The target is a thioredoxin-dependent peroxiredoxin from Polyangia, or possibly one domain of it: MLKVGERAPEIDTLAIDGQRFVLSAQGGLCTVVYFFPKAFTPSCTVEAQLFRDNHAEIALAGASIVGVSTDDHRTQCRFAEAQKVPYPMIADRDRSVCRAYGVLWPLIGLARRITYVVTPALEIAAVFHHELQARKHRDDVLSFIDKRFRAARPSAG

The starting binder is a 70-residue minibinder: MSEEELLEDARDAVDDLMEILELARALERRVENGRVDIDKAARALRHIAELLRPLAERVREIERKARRRQ

Predicted starting complex, target first:
Amino acid sequence: MLKVGERAPEIDTLAIDGQRFVLSAQGGLCTVVYFFPKAFTPSCTVEAQLFRDNHAEIALAGASIVGVSTDDHRTQCRFAEAQKVPYPMIADRDRSVCRAYGVLWPLIGLARRITYVVTPALEIAAVFHHELQARKHRDDVLSFIDKRFRAARPSAG
Amino acid sequence: MSEEELLEDARDAVDDLMEILELARALERRVENGRVDIDKAARALRHIAELLRPLAERVREIERKARRRQ
């Protein structure tokens, strides 16, 4: 698992919709990279729904979202369609992204439930790890964005 | 706490239990399908098992809150 201040590994791969996703090319203030264990489980469904439902607010604050799991392409496509996911998703079938980010469970080839916030300069700005209580990932991201937005505003004298 | 909030907490706890079950089944399938590093298998099992205590504590707290509504 990566720590705050460490270099975020580049992601340069096709998202499930066929569009190229390049992490270092994402604009705005940061990118939320969330890893989840397995499509169609109740907790992963809730997590995707919560990021979907808050996507417009997060985007207005200048953040992008990408979801990553080790599901095969077909399964993740069906999941994204079923949940109406409006942001890029990566089917990390060979586990190269998950391995680079240090999120794999030992042996079982599934990602842990971990969310990173990554700066445009590819630096880890936040790490949220909640294997249970998937709602906390949405809450932590919104809290981070709110604090970052407030901290970026200069005080009026 | 409203009855609606208690029911939502209970549903979330059941969802979390199902995630633990899926992780355990994934480990079982991996062990059944080939040679495994025993130290990695023990770590995976320990991490999965460690999720159970905080979940059990949440379920007991739901029970306590339900009793206070009597």
């Amino acid at each position: 698992m990566l720590k705050v201040g460490e270099r975020a590994p580049e992601i340069d791969t096709l998202a499930i919709d066929g569009q190229r996703f390049v992490l270092s090319a994402q604009g705005g203030l940061c990118t939320v990279v969330y890893f989840f264990p397995k499509a169609f489980t109740p907790s992963c469904t809730v997590e995707a729904q919560l990021f979907r439902d808050n996507h417009a607010e997060i985007a207005l604050a200048g953040a992008s979202i990408v979801g990553v799991s080790t599901d095969d392409h077909r399964t993740q496509c069906r999941f994204a369609e079923a949940q109406k996911v409006p942001y890029p998703m990566i089917a990390d079938r060979d586990r190269s992204v998950c391995r680079a980010y240090g999120v794999l469970w030992p042996l079982i080839g599934l990602a842990r439930r971990i969310t990173y916030v990554v700066t445009p300069a590819l630096e880890i700005a936040a790490v949220f790890h909640h294997e249970l209580q998937a709602r906390k990932h949405r809450d932590d991201v919104l809290s981070f964005i709110d604090k970052r937005f407030r901290a970026a505003r200069p005080s009026a004298g | 706490m409203s009855e609606e909030e208690l029911l939502e907490d209970a549903r979330d706890a059941v969802d979390d239990l199902m995630e633990i079950l899926e992780l355990a089944r994934a480990l079982e399938r991996r062990v059944e399908n080939g040679r495994v590093d025993i130290d990695k298998a023990a770590r995976a099992l320990r991490h999965i098992a460690e999720l159970l205590r905080p979940l059990a504590e949440r379920v007991r707290e739901i029970e306590r809150k339900a009793r206070r509504r009597q």

The site on the target is mostly loops. One stretch, W105, P106, L107, I108 and L110, is hydrophobic. Another carries E131, L132 and Q133, followed by the helical R135. Nearby lie P37 and K38, the helical P42, S43 and V46, and the basic R112 and R113. The binder meets this surface with two helices and the loop between them. All structures and binding outcomes here are computed, not measured.

The first design makes three replacements: E to L at position 22, R to D at position 29 and A to P at position 44. It is predicted to bind about as tightly as the starting binder. On the first helix, L22 trades a salt bridge with the target's K38 for packing against K38, T41 and L110, while D29 removes a positive charge near K38. On the second, P44 rests on the target's L107, whereas alanine rested on P106. Gains and losses may cancel, and the starting binder remains the best design so far.

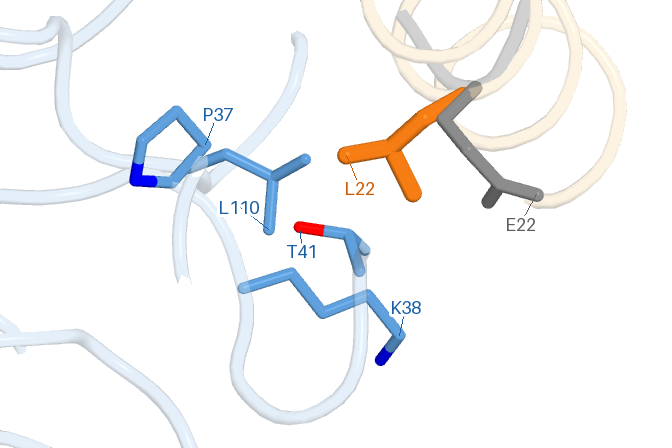
E to L at position 22 beside P37, K38, T41 and L110, with the old side chain gray, the new one orange and target residues blue. Dashes in these pictures mark polar contacts in a single prediction; the discussion ignores those that don't recur across predictions.

Three changes are made to the starting binder: L to M at position 23, A to S at position 41 and H to Y at position 47. The predicted outcome is a steep decline. Originally, L23 and H47 both lie against the target's W105, H47 hydrogen-bonds to R112, and A41 only grazes L107. The variant cannot be placed reliably on the target, so its contacts offer no explanation.

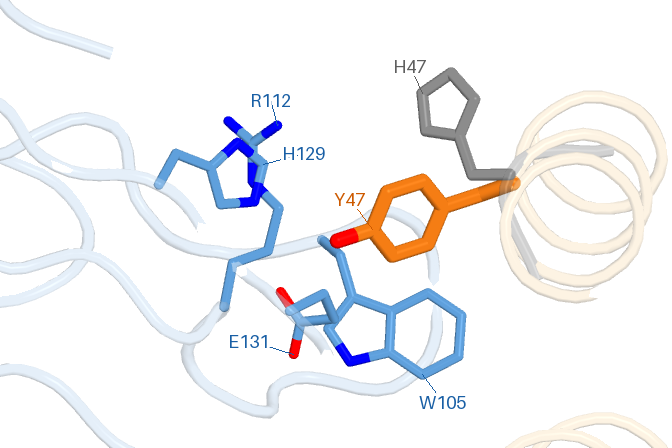
H to Y at position 47, with the target's W105, R112, H129 and E131.

Replacing D with F at position 12, R with Y at position 30 and A with L at position 41 pushes predicted binding sharply downward. Phenylalanine cannot keep the salt bridge from D12 to the target's R135, and the other two replacements alter residues beside its L107. Either could matter, but the modelled placement is too uncertain to say.

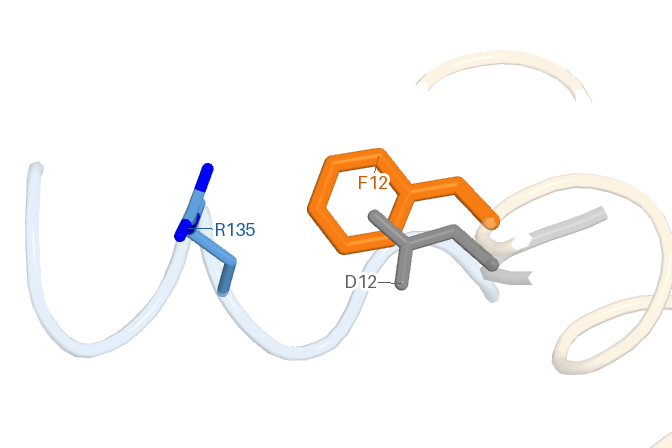
D to F at position 12, with the target's R135.

In the design with D to L at position 16, E to D at position 22 and I to A at position 48, predicted recognition is far poorer than in the best design so far. D16 normally hydrogen-bonds to the backbone of the target's Q133, which a leucine side chain cannot do. The shorter residues at 22 and 48 have less reach toward the target's K38 and W105. These are only plausible costs, since no dependable complex emerges.

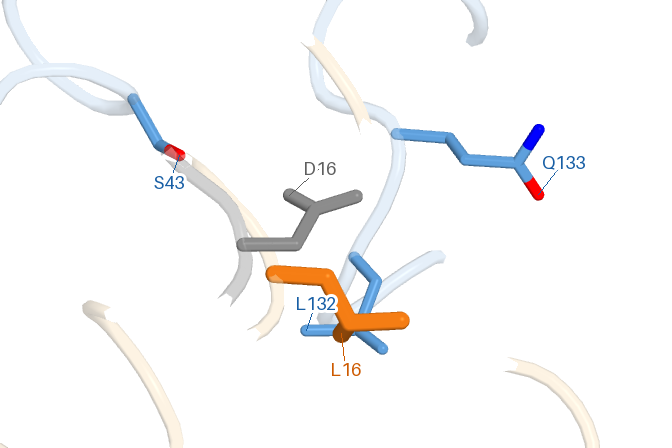
D to L at position 16, laid onto the earlier design's pose, with the target's S43, L132 and Q133.

D to Q at position 12, L to V at position 23 and L to K at position 51 give what is expected to be a much poorer binder. They remove the charge facing the target's R135, shorten the side chain on W105, and put a charge where leucine lay against E131 and L132. The variant's own position on the target is unresolved.

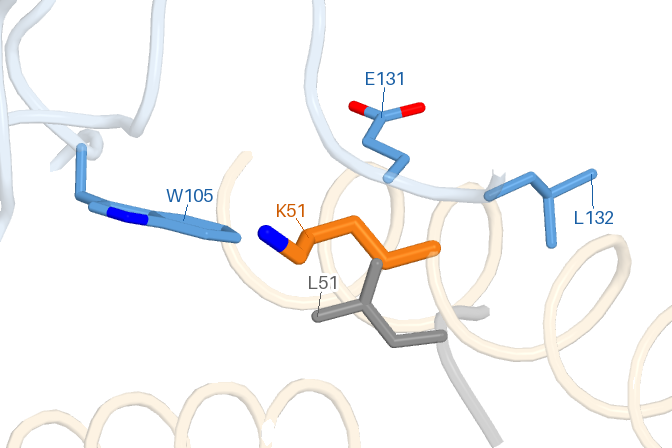
L to K at position 51, with the target's W105, E131 and L132.

The design with E to Y at position 22, R to I at position 30 and R to Y at position 58 behaves in the model as a compromised binder. Y22 contacts the target's K38 and L110 without a salt bridge, I30 meets I108 instead of L107, and Y58 stays on Q133. The binder's A26 loses I108. The earlier design with L22 lost both that contact and the salt bridge without a net decline, so neither clearly explains this one.

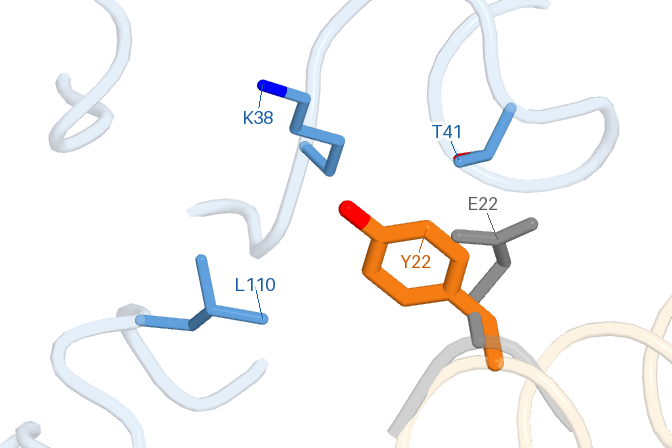
E to Y at position 22, with the target's K38, T41 and L110.

Next come M to E at position 18, A to Y at position 26 and R to E at position 68, and the resulting binder is predicted to be looser. E18 just brushes the target's P42, and position 68 stays off the interface. Y26 keeps alanine's contact with I108, reaches L110 and hydrogen-bonds to K38. However, the binder's E22 loses its salt bridge to K38, and H47 its hydrogen bond to R112. A larger side chain can apparently add contacts while unsettling others.

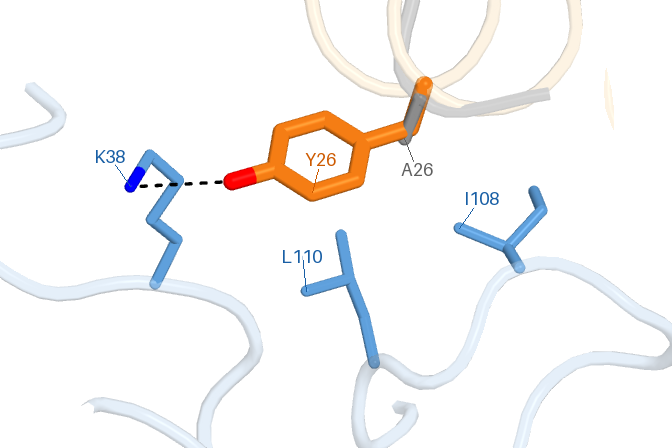
A to Y at position 26, with the target's K38, I108 and L110.

The first helix now receives I to S at position 20, A to R at position 26 and R to L at position 30. The computed outcome is a severe decline. The original residues touch the target's L132, I108 and L107, respectively. Serine offers less hydrophobic surface, and arginine brings bulk and charge to a nonpolar contact, though without a trustworthy pose these explanations remain guesses.

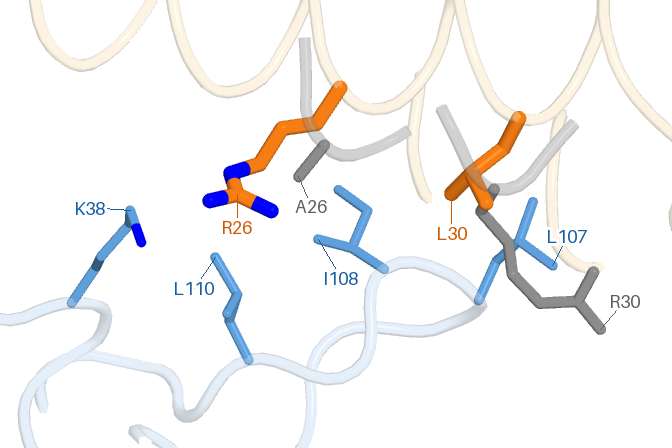
A to R at position 26 and R to L at position 30, with the target's K38, L107, I108 and L110.

Replacing E with N at position 19, A with V at position 26 and D with L at position 37 drives predicted binding far downward. E19 hydrogen-bonds to the target's S43 and pairs with R113, although it also lies near the like-charged E131. Asparagine is shorter and neutral, valine adds bulk by I108, and position 37, in the binder's loop, has only marginal contact with L107. No convincing pose is found to separate these effects.

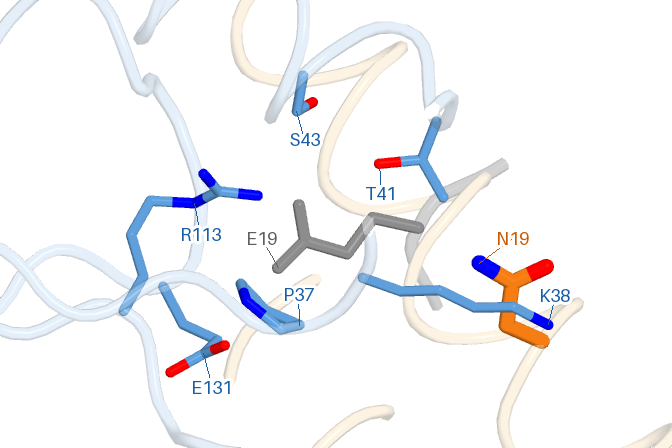
E to N at position 19, laid onto the earlier design's pose, with the target's P37, K38, T41, S43, R113 and E131.

With E to R at position 8, E to Y at position 19 and R to E at position 43, predicted recognition improves over the best design so far. Y19 gives up the links to the target's S43 and R113, but packs against P37 and E131 and hydrogen-bonds to W105 and E131. An acid close to another acid thus becomes a hydrogen-bonding partner, a plausible source of the gain. R8 lies against the target's R135 despite their like charges, E43 sits more fully on P106 than arginine did, and H47 loses its bond to R112. No single replacement can be credited, and all three are carried forward.

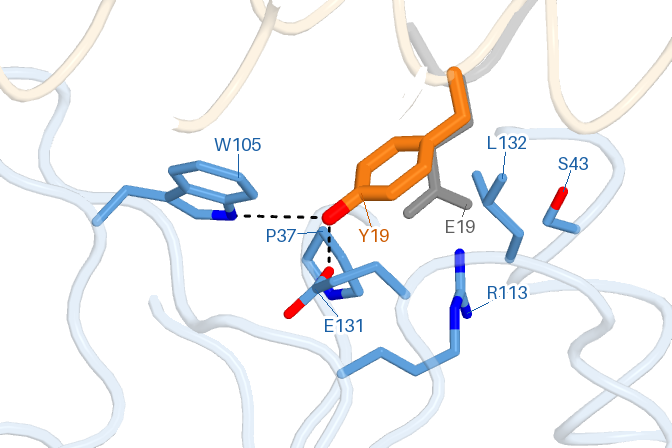
E to Y at position 19, with the target's P37, S43, W105, R113, E131 and L132.

On this new background, E to F at position 22, L to F at position 23 and L to A at position 27 make what is predicted to be a far poorer binder. F22 exchanges the salt bridge for packing on the target's K38 and L110, and A27 still touches I108. F23 spreads from W105 to P37, I108 and L110, while the binder's Y19 loses its hydrogen bond to W105. The ring may crowd a space that leucine already fills well.

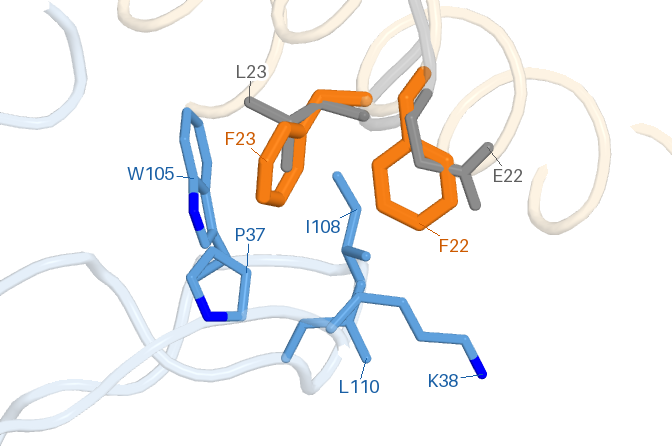
L to F at position 23 and E to F at position 22, with the target's P37, K38, W105, I108 and L110.

The design with D to E at position 12, D to Y at position 15 and H to M at position 47 behaves in the model as an improved binder. E12 preserves the salt bridge to the target's R135. Where D15 touched only P42, Y15 covers P42, S43 and V46, and the binder's M18 now joins it on P42. Flexible, nonpolar M47 lies against both W105 and P106. Fuller coverage of these largely hydrophobic patches probably helps, and all three replacements enter the best design so far.

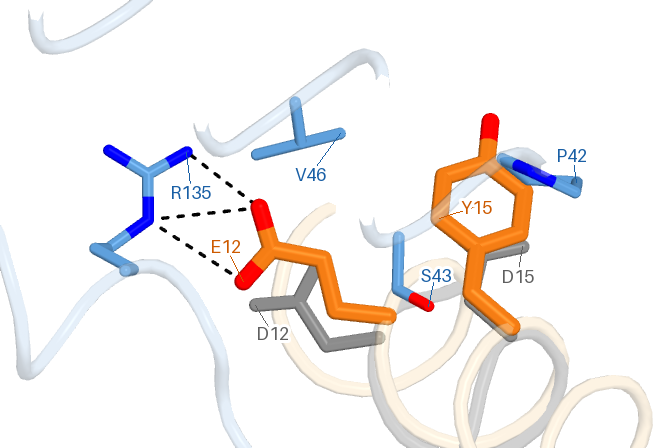
D to Y at position 15 and D to E at position 12, with the target's P42, S43, V46 and R135.

Under evaluation next are R to K at position 8, V to K at position 36 and R to K at position 58, and the result is a looser predicted binder. K8 no longer holds against the target's R135. K36 loses valine's contact with L107, and the binder's K40 lets go of it too. K58 leaves Q133 and sits near the positive R135. Keeping a residue's charge does not guarantee keeping its packing.

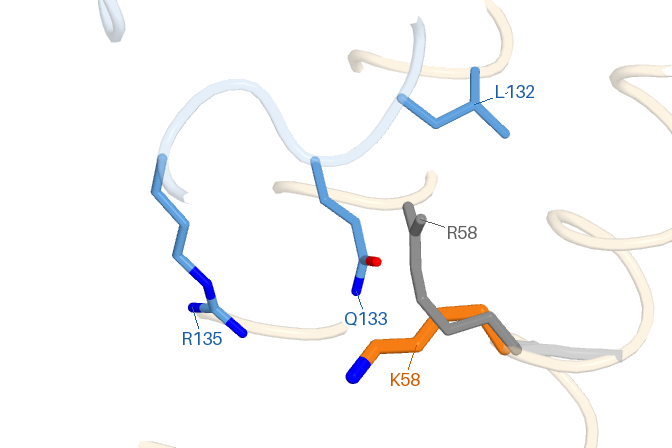
R to K at position 58, with the target's L132, Q133 and R135.

The binder is changed by M to R at position 18, L to E at position 23 and I to V at position 48. The predicted outcome is a large decline, with a shifted pose. R18 loses the target's P42 and the shorter V48 loses W105. E23 still touches W105 and hydrogen-bonds to the backbone of L107 and I108, but the binder's Y15 slips off S43 and V46. The new polar bonds seem not to repay the lost hydrophobic fit.

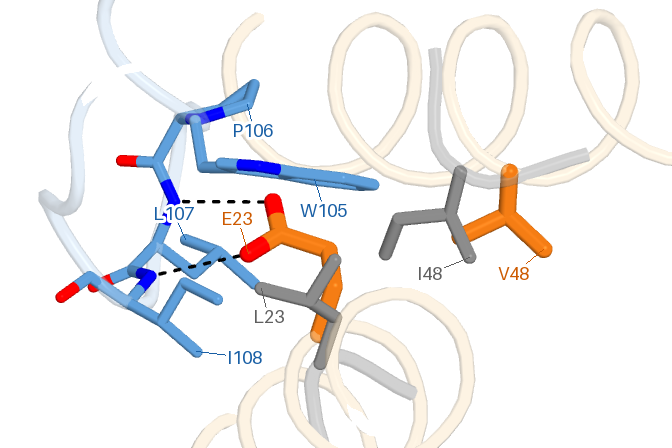
L to E at position 23 and I to V at position 48, with the old binder laid onto the new pose, beside the target's W105, P106, L107 and I108.

Replacing E with R at position 12, E with Q at position 22 and K with Y at position 40 moves predicted binding downward. R12 faces the target's R135 with a like charge instead of a salt bridge, and the binder's R8 loses contact there. Q22 touches K38 but cannot pair charges with it. Y40 adds P106 to its contact with L107, apparently too little to compensate.

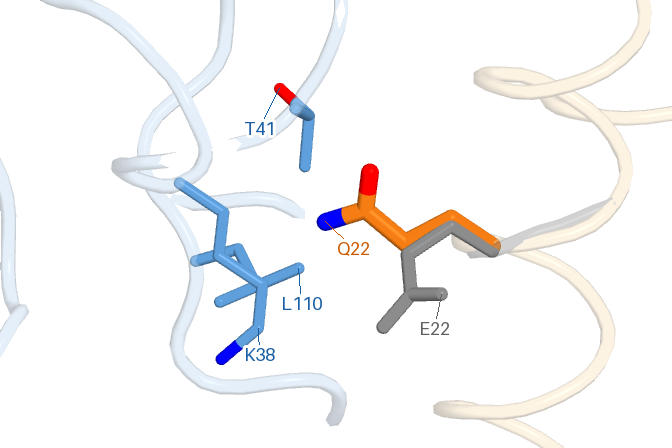
E to Q at position 22, with the target's K38, T41 and L110.

In the design with Y to M at position 15, D to N at position 37 and L to K at position 51, predicted recognition is poorer than in the best design so far. M15 keeps the target's P42 and V46 but misses S43, while N37 remains peripheral. K51 stays on E131 and L132 but loses the contact leucine makes with W105 in this background, and gains no salt bridge to E131. Reduced packing may account for the decline.

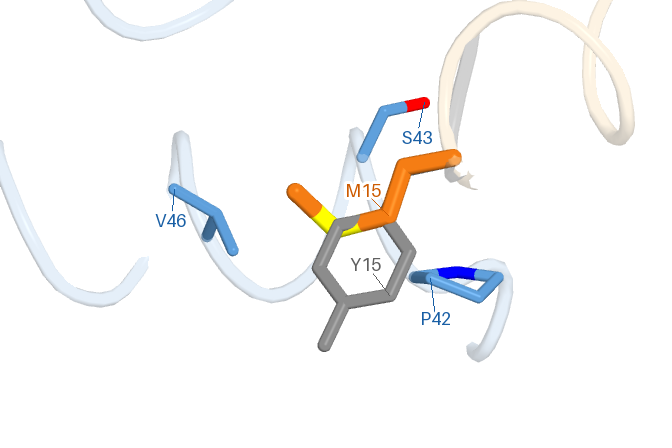
Y to M at position 15, with the target's P42, S43 and V46.

D to L at position 16, A to M at position 26 and I to M at position 48 yield a binder expected to be much poorer. L16 still lies against the target's L132 but forfeits the hydrogen bond to the Q133 backbone. M26 extends from I108 to L110, and M48 keeps W105. Elsewhere, the binder's Y15 loses V46 and M18 loses P42. Both designs with L16 fare very badly, suggesting that the hydrogen bond matters, although both also alter position 48.

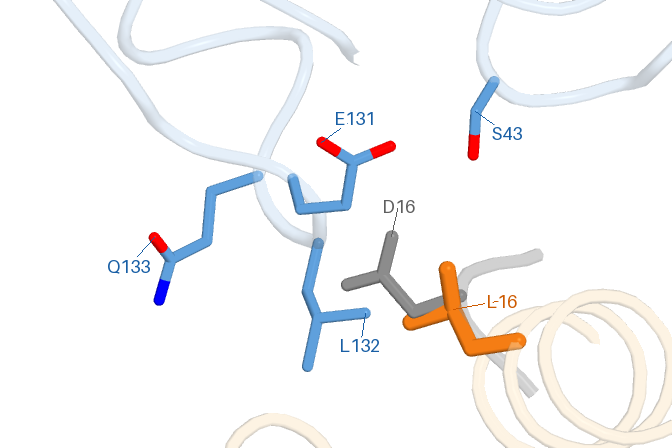
D to L at position 16, with the target's S43, E131, L132 and Q133.

The best design overall carries R8, E12, Y15, Y19, E43 and M47. It is predicted to bind better than the start, with a confidently modelled interface: MSEEELLRDAREAVYDLMYILELARALERRVENGRVDIDKAAEALRMIAELLRPLAERVREIERKARRRQ

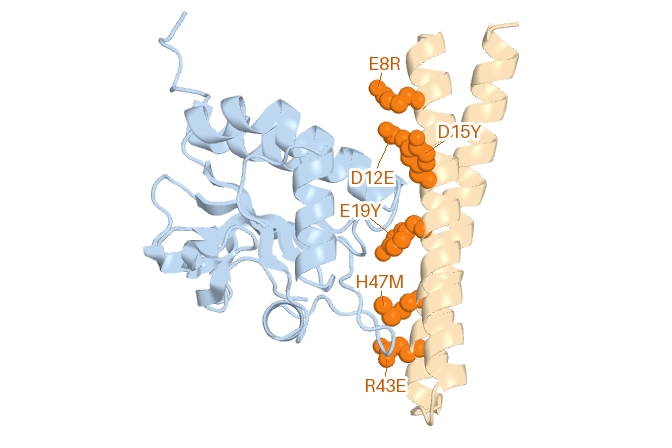
The whole final complex, with the target pale blue, the binder pale orange and the side chains that differ from the start as orange spheres.

Because every design changes several residues at once, the preferences of this target are inferences. The predictions favor a hydrophobic cluster around its W105, made of the binder's L23, M47, I48 and L51, with I20 on L132, a small A26 against I108, and R30, V36 and K40 along L107. They favor tyrosine at position 15 to cover P42, S43 and V46, and at position 19 to combine packing with hydrogen bonds to W105 and E131. Acids suit position 12, opposite R135, and position 16, at the Q133 backbone. Glutamate at 22 pairs with K38, although a design with leucine there holds level.

The predictions disfavor designs that replace L23 or I48, even with other hydrophobic residues, enlarge A26, put lysine at 51, or remove the acid at 12 or 16. Extra bulk looks useful on this target only where it adds packing while leaving the neighboring contacts largely intact.